Sequence changes in a nanobody against a MerR family regulator

The target was a MerR family transcriptional regulator from Bacillaceae, possibly a single domain of it.

Target sequence: MYRIGEFASMTELSKETLRYYADIKLLEPIYVNPTNQYRYYDNNSFLTARLLFYLRKFDFSIQEMLEVINKRSLADLEDILQEKKSRLML

Starting nanobody, numbered sequentially along the chain: QVQLVESGGGLVQAGGSLRLSCTASGRTFSIKSVAWFRQAPGKERDRVSAISRRDDFTWYHDSVKGRFTISRDNAKNTVYLQMNSLKPEDTAVYYCAAGLRSAAVLESEFDYWGQGTQVTVSS

All structures and outcomes described here were computed, and none was measured.

Step 1. With leucine in place of Ile31 and threonine in place of Arg54, the nanobody ranked higher and became the baseline. In CDR2, Arg54 had formed a salt bridge with the target's Glu64 but lay near its Lys84 and Arg87. Thr54 made no lasting contact, nor did either residue at CDR1 position 31. Relief of charge repulsion may have outweighed the lost bridge.

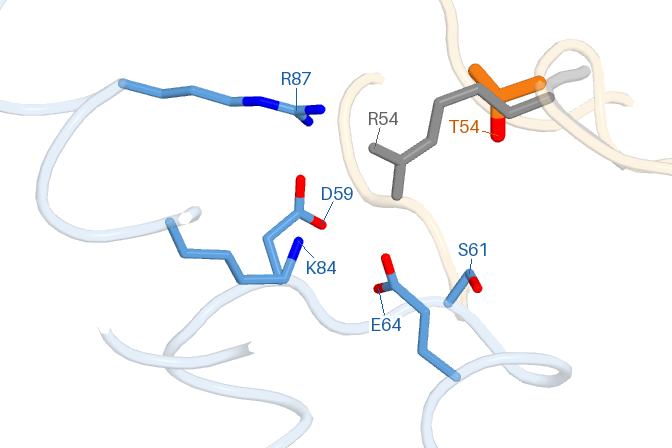
Threonine (orange) in place of Arg54 (gray), with target residues including Glu64, Lys84 and Arg87 in blue. Dashes in these pictures mark polar contacts in a single prediction; the text counts only contacts that most of the models share.

Step 2. Leucine in place of Arg53 and aspartate in place of Leu106 lowered predicted affinity. Position 53 stayed clear of the target. In CDR3, position 106 exchanged contact with the target's Glu16 for a hydrogen bond to its Ser14, perhaps a poor return for the nonpolar surface lost.

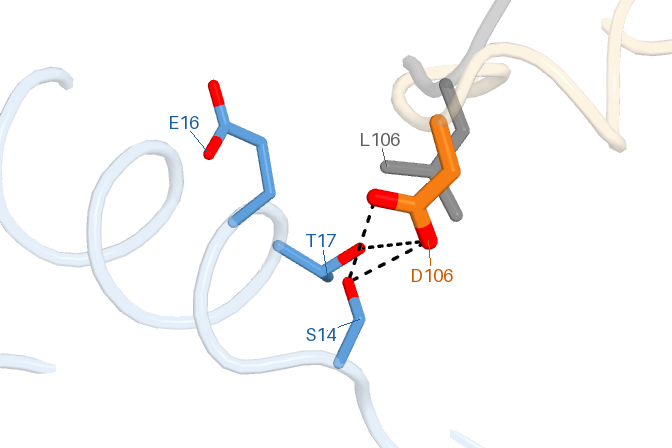
Aspartate in place of Leu106, with target Ser14, Glu16 and Thr17.

Step 3. A variant with asparagine in place of Ser102 and tyrosine in place of Phe110 scored above the baseline and replaced it. Asn102 kept the serine's contacts with the target's Asp59 and Ser61, while also resting against Asp59 and hydrogen bonding to its backbone. The longer amide probably suited this loop, since position 110 made no stable contact before or after.

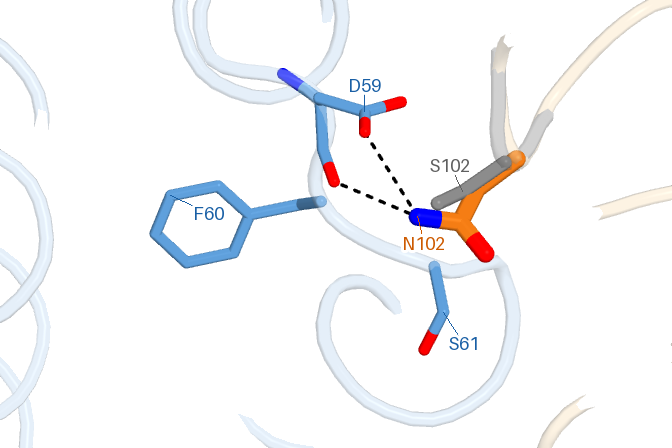
Asparagine in place of Ser102, with target Asp59, Phe60 and Ser61.

Step 4. Predicted affinity was far lower with tryptophan in place of Arg101 and glutamine in place of Glu109. No reliable complex emerged. Both original CDR3 residues had engaged the target's Arg56, Arg101 by a hydrogen bond to its backbone and Glu109 by a salt bridge, which neutral glutamine cannot form.

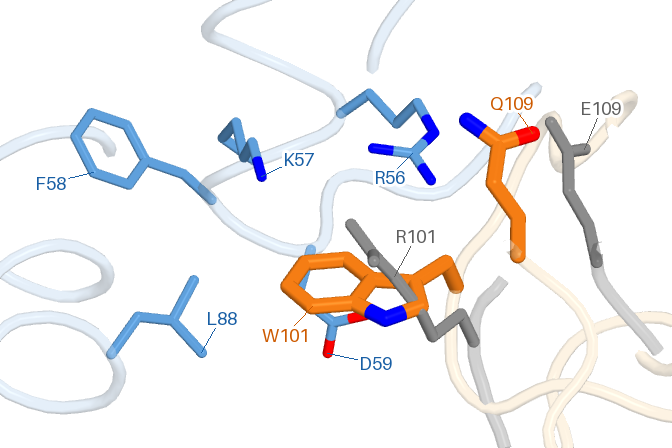
Tryptophan in place of Arg101 and glutamine in place of Glu109, with target Arg56 to Asp59.

Step 5. Glycine in place of both Asp55 and Phe57 scored far below the baseline. These CDR2 residues had lain against the target's Gln63, with Phe57 also covering its Ile24 and Ile62. Removing both side chains presumably exposed that hydrophobic patch, although the binding mode was too uncertain to confirm this.

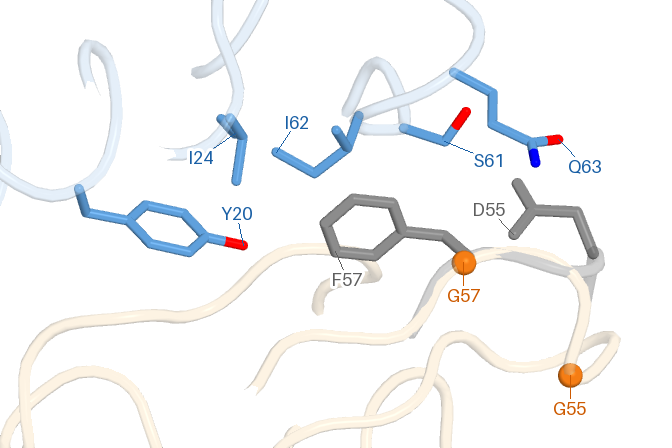
Glycine in place of Asp55 and Phe57, laid onto the baseline pose, with target Ile24, Ile62 and Gln63.

Step 6. The nanobody was predicted to bind far worse with glutamate in place of Asp55 and arginine in place of Leu100, and could not be placed with confidence. Asp55 had rested against the target's Gln63, and Leu100 had only grazed its Asp59. These modest contacts did not explain so large a loss.

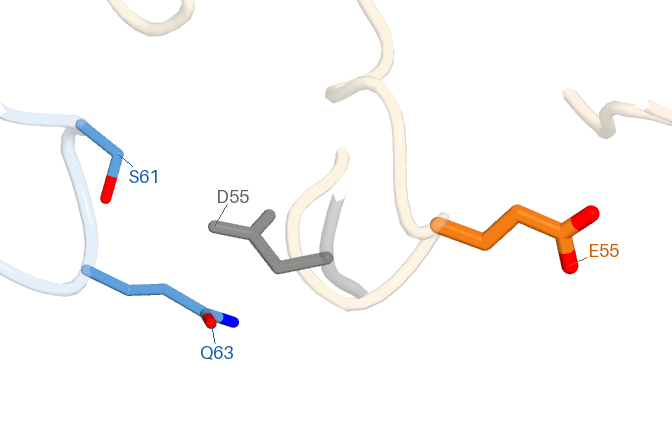
Glutamate in place of Asp55, laid onto the baseline pose, with target Ser61 and Gln63.

Step 7. Asparagine in place of Trp59, with tyrosine in place of Leu100, ranked far lower and gave no dependable structure. In CDR2, Trp59 had covered the target's Tyr20 and Ile24 and hydrogen bonded to its Asp23. Asparagine can donate such a bond but lacks the broad ring, a likelier cause than the change at peripheral Leu100.

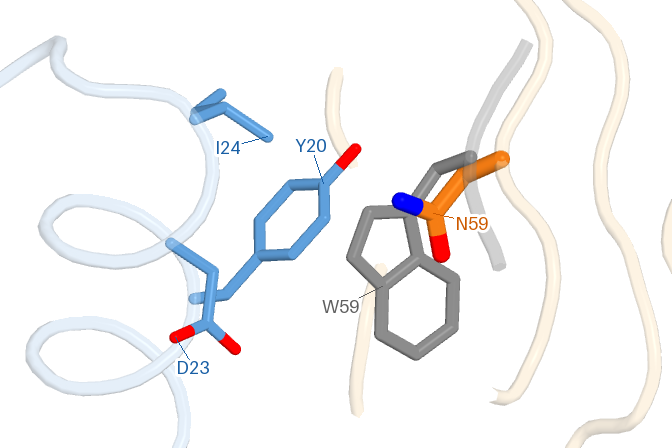
Asparagine in place of Trp59, with target Tyr20, Asp23 and Ile24.

Step 8. Glycine in place of Arg101 and glutamine in place of Asn102 gave far lower predicted affinity, with the complex unresolved. The original pair had hydrogen bonded to the target's Arg56 and Asp59, respectively. Glycine may have loosened CDR3, or the longer glutamine may have carried its amide out of position.

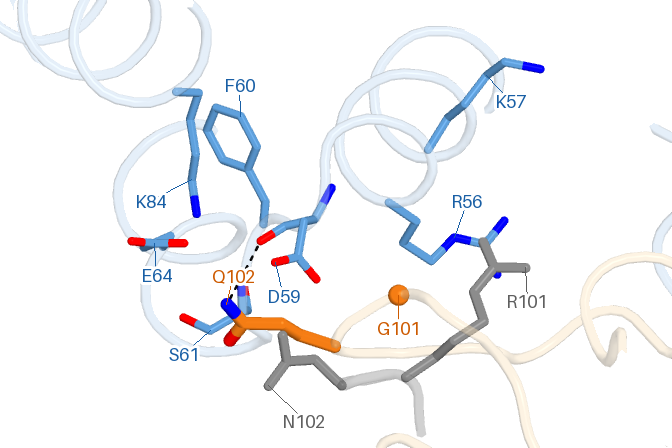
Glycine in place of Arg101 and glutamine in place of Asn102, with target Arg56, Asp59 and Ser61.

Step 9. With tyrosine in place of Lys32 and valine in place of Ala103, the design scored far below the baseline and had no trustworthy orientation. In CDR1, Lys32 had formed a salt bridge with the target's Asp59, which tyrosine cannot reproduce. Ala103 had bonded to the target's Arg56 through the backbone, which valine could in principle still do.

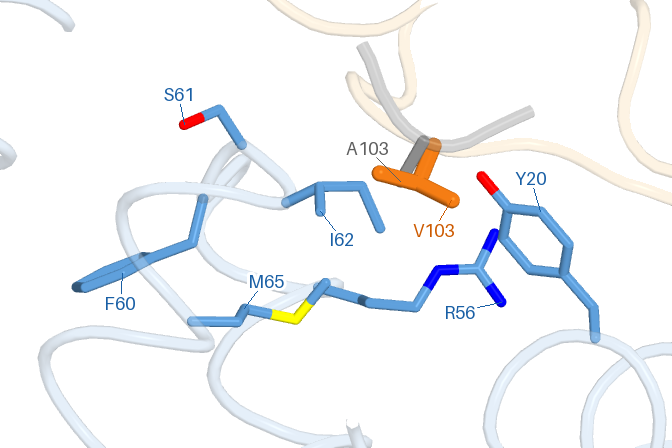
Valine in place of Ala103, with target Arg56, Ile62 and Met65.

Step 10. Proline in place of Asp56 and leucine in place of Phe57 ranked far lower, leaving the arrangement uncertain. The binder's Asp56 had merely brushed the target's Gln63, but proline could have distorted CDR2. Leucine, though hydrophobic, may not have matched the ring's coverage of the target's Ile24 and Ile62.

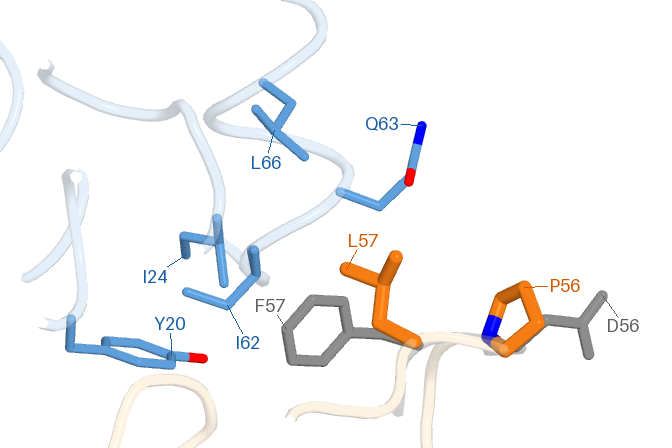
Proline in place of Asp56 and leucine in place of Phe57, with target Ile24, Ile62 and Gln63.

Step 11. A variant with histidine in place of Asp55 and asparagine in place of Leu106 was predicted to bind worse. His55 kept contact with the target's Gln63 and also met its Ser61. Asn106 hydrogen bonded to the target's Ser14 and Thr17, whereas leucine had lain against Ser14 and Glu16. Together with step 2, this suggested a preference for nonpolar contact there, whatever the replacement's charge.

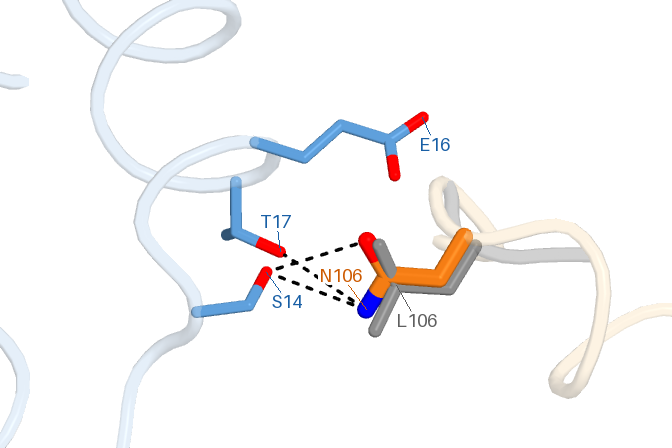
Asparagine in place of Leu106, with target Ser14, Glu16 and Thr17.

Step 12. Alanine in place of Gly99 and valine in place of Ala103 raised predicted affinity, giving a new baseline. Val103 kept the backbone hydrogen bond to the target's Arg56 and nestled against its Arg56, Ile62 and Met65, apparently filling a largely nonpolar space. The binder's Val105 gained contact with the target's Glu16. Ala99 stayed off the target but may have stiffened CDR3. Valine's accommodation here made Tyr32 the likelier cause of the loss in step 9.

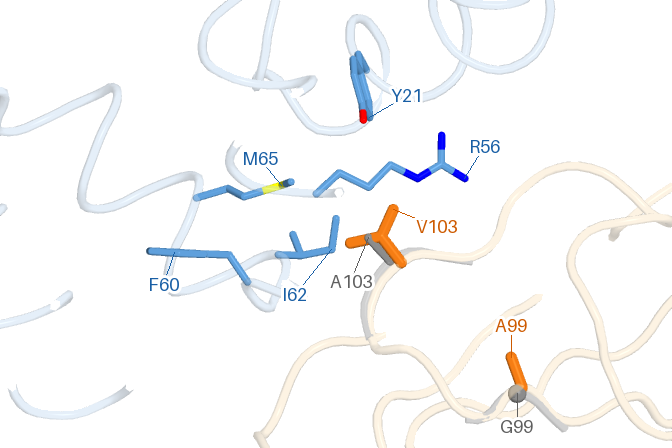
Alanine in place of Gly99 and valine in place of Ala103, with target Arg56, Ile62 and Met65.

Step 13. The design ranked far lower with glutamate in place of Asp56 and aspartate in place of Glu109, and no convincing complex formed. Both charges were conserved, and Asp56 had been marginal at the interface. The shorter Asp109 may have been unable to maintain the salt bridge with the target's Arg56.

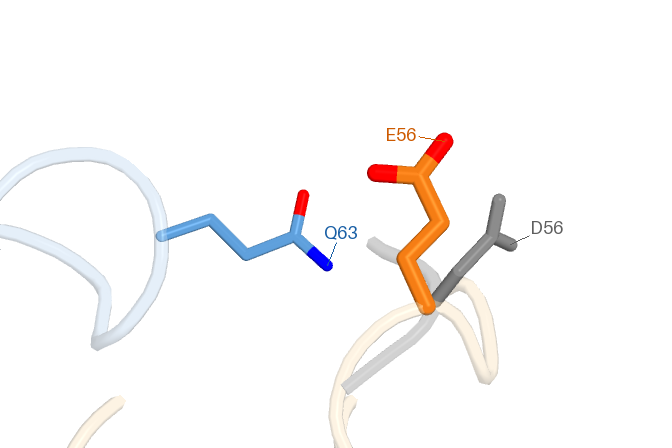
Glutamate in place of Asp56, laid onto the baseline pose, with target Gln63.

Step 14. Glycine in place of Asp56 and alanine in place of Val103 scored below the baseline. Gly56 lost a faint contact with the target's Gln63. Ala103 still touched the target's Ile62 but no longer engaged its Arg56 or Met65. This supported a role for valine's bulk without isolating it.

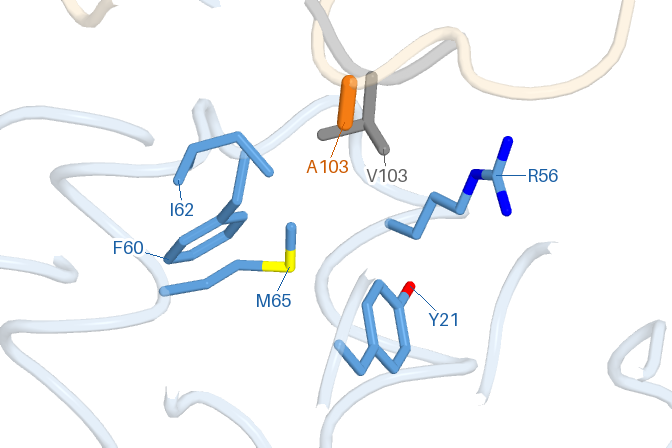
Alanine in place of Val103, with target Arg56, Ile62 and Met65.

Step 15. Predicted affinity was far lower with alanine in place of Trp59 and histidine in place of Val105. Ala59 retained none of the tryptophan's contacts, and the salt bridge from framework Lys65 to the target's Asp23 also disappeared. His105 still met the target's Thr17 and Tyr20, though not its Glu16, so the missing indole ring was probably the greater loss.

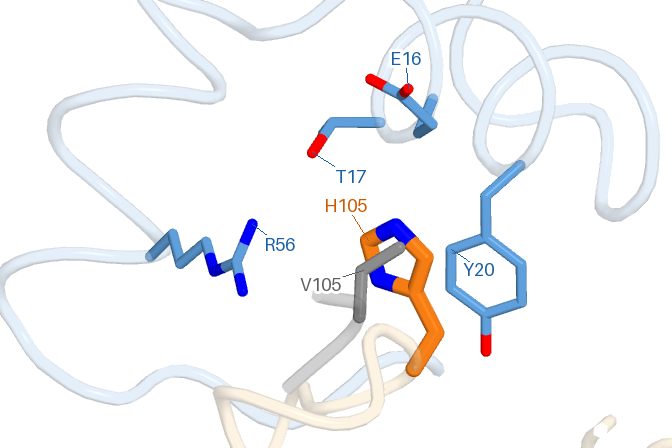
Histidine in place of Val105, with target Glu16, Thr17 and Tyr20.

Step 16. With isoleucine in place of Trp59 and glutamate in place of Ala104, the nanobody was predicted to bind far worse and had no well-defined position. Isoleucine offered neither a flat ring for the target's Tyr20 nor a donor for its Asp23. Ala104 had only skimmed the target's Arg56, and any effect of the added charge was unresolved.

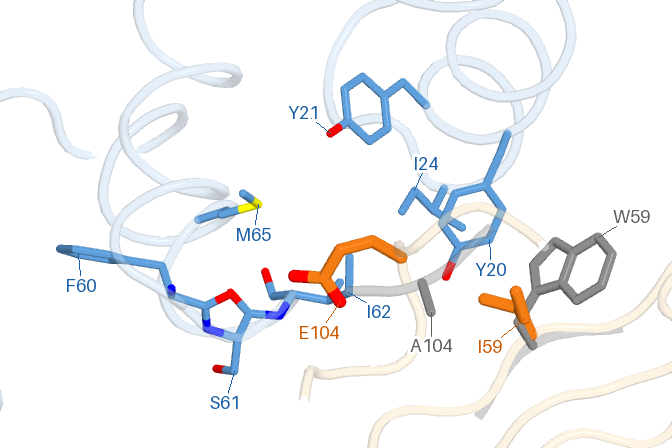
Isoleucine in place of Trp59 and glutamate in place of Ala104, laid onto the baseline pose, with target Tyr20, Ile24 and Ile62.

Step 17. Tyrosine in place of both Trp59 and Asn102 ranked far lower, without a credible complex. Asn102 had fitted closely against the target's Asp59, Phe60 and Ser61, where a ring may have been too bulky. At binder position 59, tyrosine was aromatic but perhaps lacked tryptophan's reach.

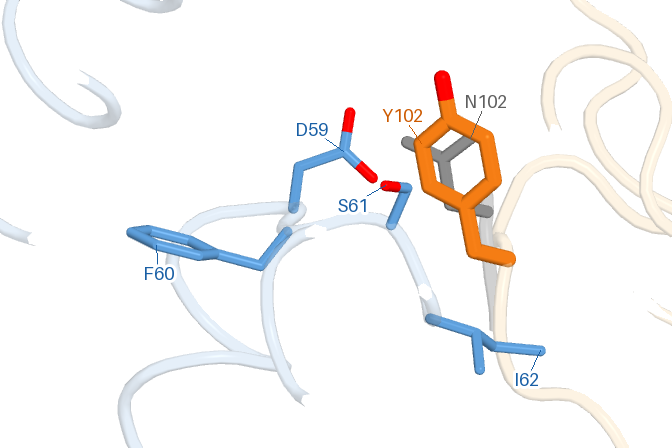
Tyrosine in place of Asn102, with target Asp59, Phe60 and Ser61.

Step 18. Glycine in place of Arg101 and aspartate in place of Asn102 scored far below the baseline. Glycine removed a positive charge that now lay near the target's Arg56. Asp102, however, lost the hydrogen bonds to the target's Asp59 and shifted toward its Ile62, plausibly because the acids repelled each other. The binder's Asp55 also lost its hold on the target's Ser61 and Gln63.

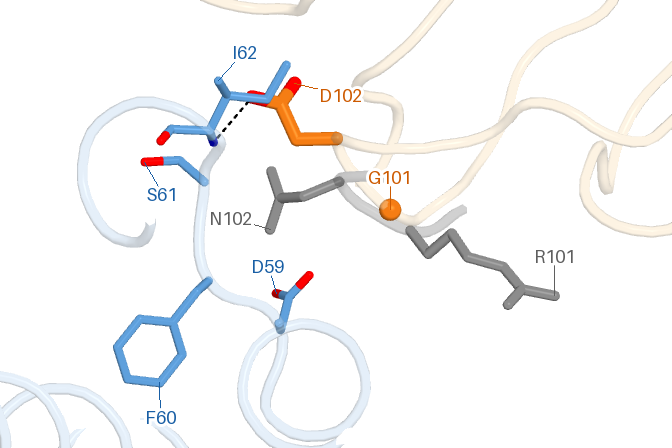
Glycine in place of Arg101 and aspartate in place of Asn102, with target Asp59 to Ile62.

Step 19. Methionine in place of Phe57 and tyrosine in place of Glu109 gave far lower predicted affinity and no reliable model. The changes removed both the ring covering the target's Ile24 and Ile62 and the charge paired with its Arg56. Either could have accounted for the drop.

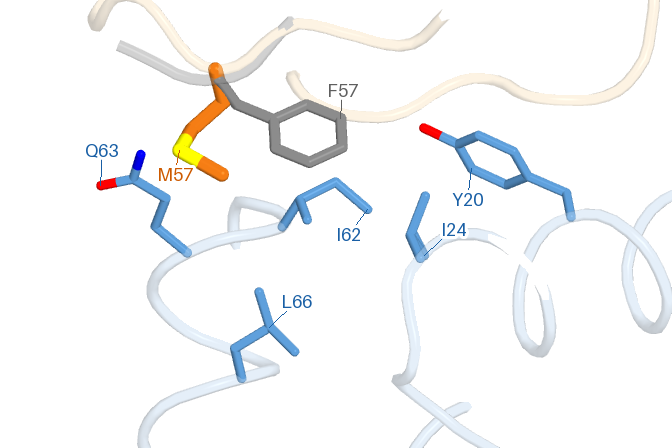
Methionine in place of Phe57, laid onto the baseline pose, with target Ile24 and Ile62.

The best design was that of step 12, carrying Leu31, Thr54, Ala99, Asn102, Val103 and Tyr110. It ranked far higher than the starting nanobody, and its predicted interface was moderately confident.

Final sequence: QVQLVESGGGLVQAGGSLRLSCTASGRTFSLKSVAWFRQAPGKERDRVSAISRTDDFTWYHDSVKGRFTISRDNAKNTVYLQMNSLKPEDTAVYYCAAALRNVAVLESEYDYWGQGTQVTVSS

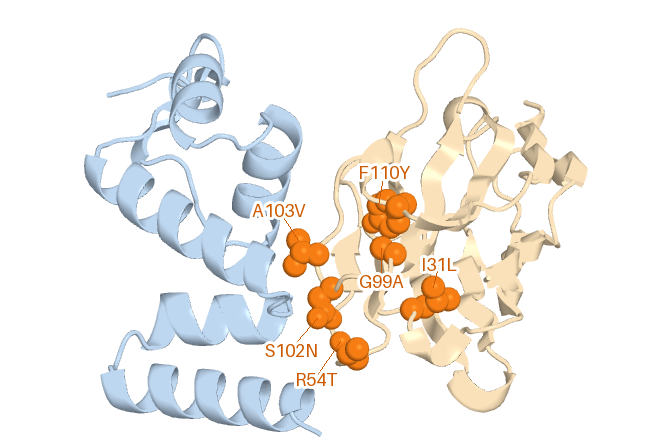
The final complex, with the target pale blue, the binder pale orange and side chains differing from the start as orange spheres.

Because changes came in pairs, preferences at single positions remained inferences. In CDR2, the predictions favored aromatic bulk: Trp59 against the target's Tyr20, Asp23 and Ile24, and Phe57 against its Ile24 and Ile62, with Asp55 beside its Ser61 and Gln63. In CDR3, they favored a short, neutral amide at 102 for the target's Asp59 loop, and nonpolar side chains at 103, 105 and 106, with Val103 reaching the target's Ile62 and Met65 and the others lying near its Glu16. The leading designs all kept Arg101 and the salt bridges from Lys32 to the target's Asp59 and from Glu109 to its Arg56.

The predictions disfavored replacing either CDR2 ring, shortening or neutralizing Glu109, and placing a larger or acidic residue at 102 or a polar one at 106. Positive charge near the target's Lys84 and Arg87 also appeared best avoided.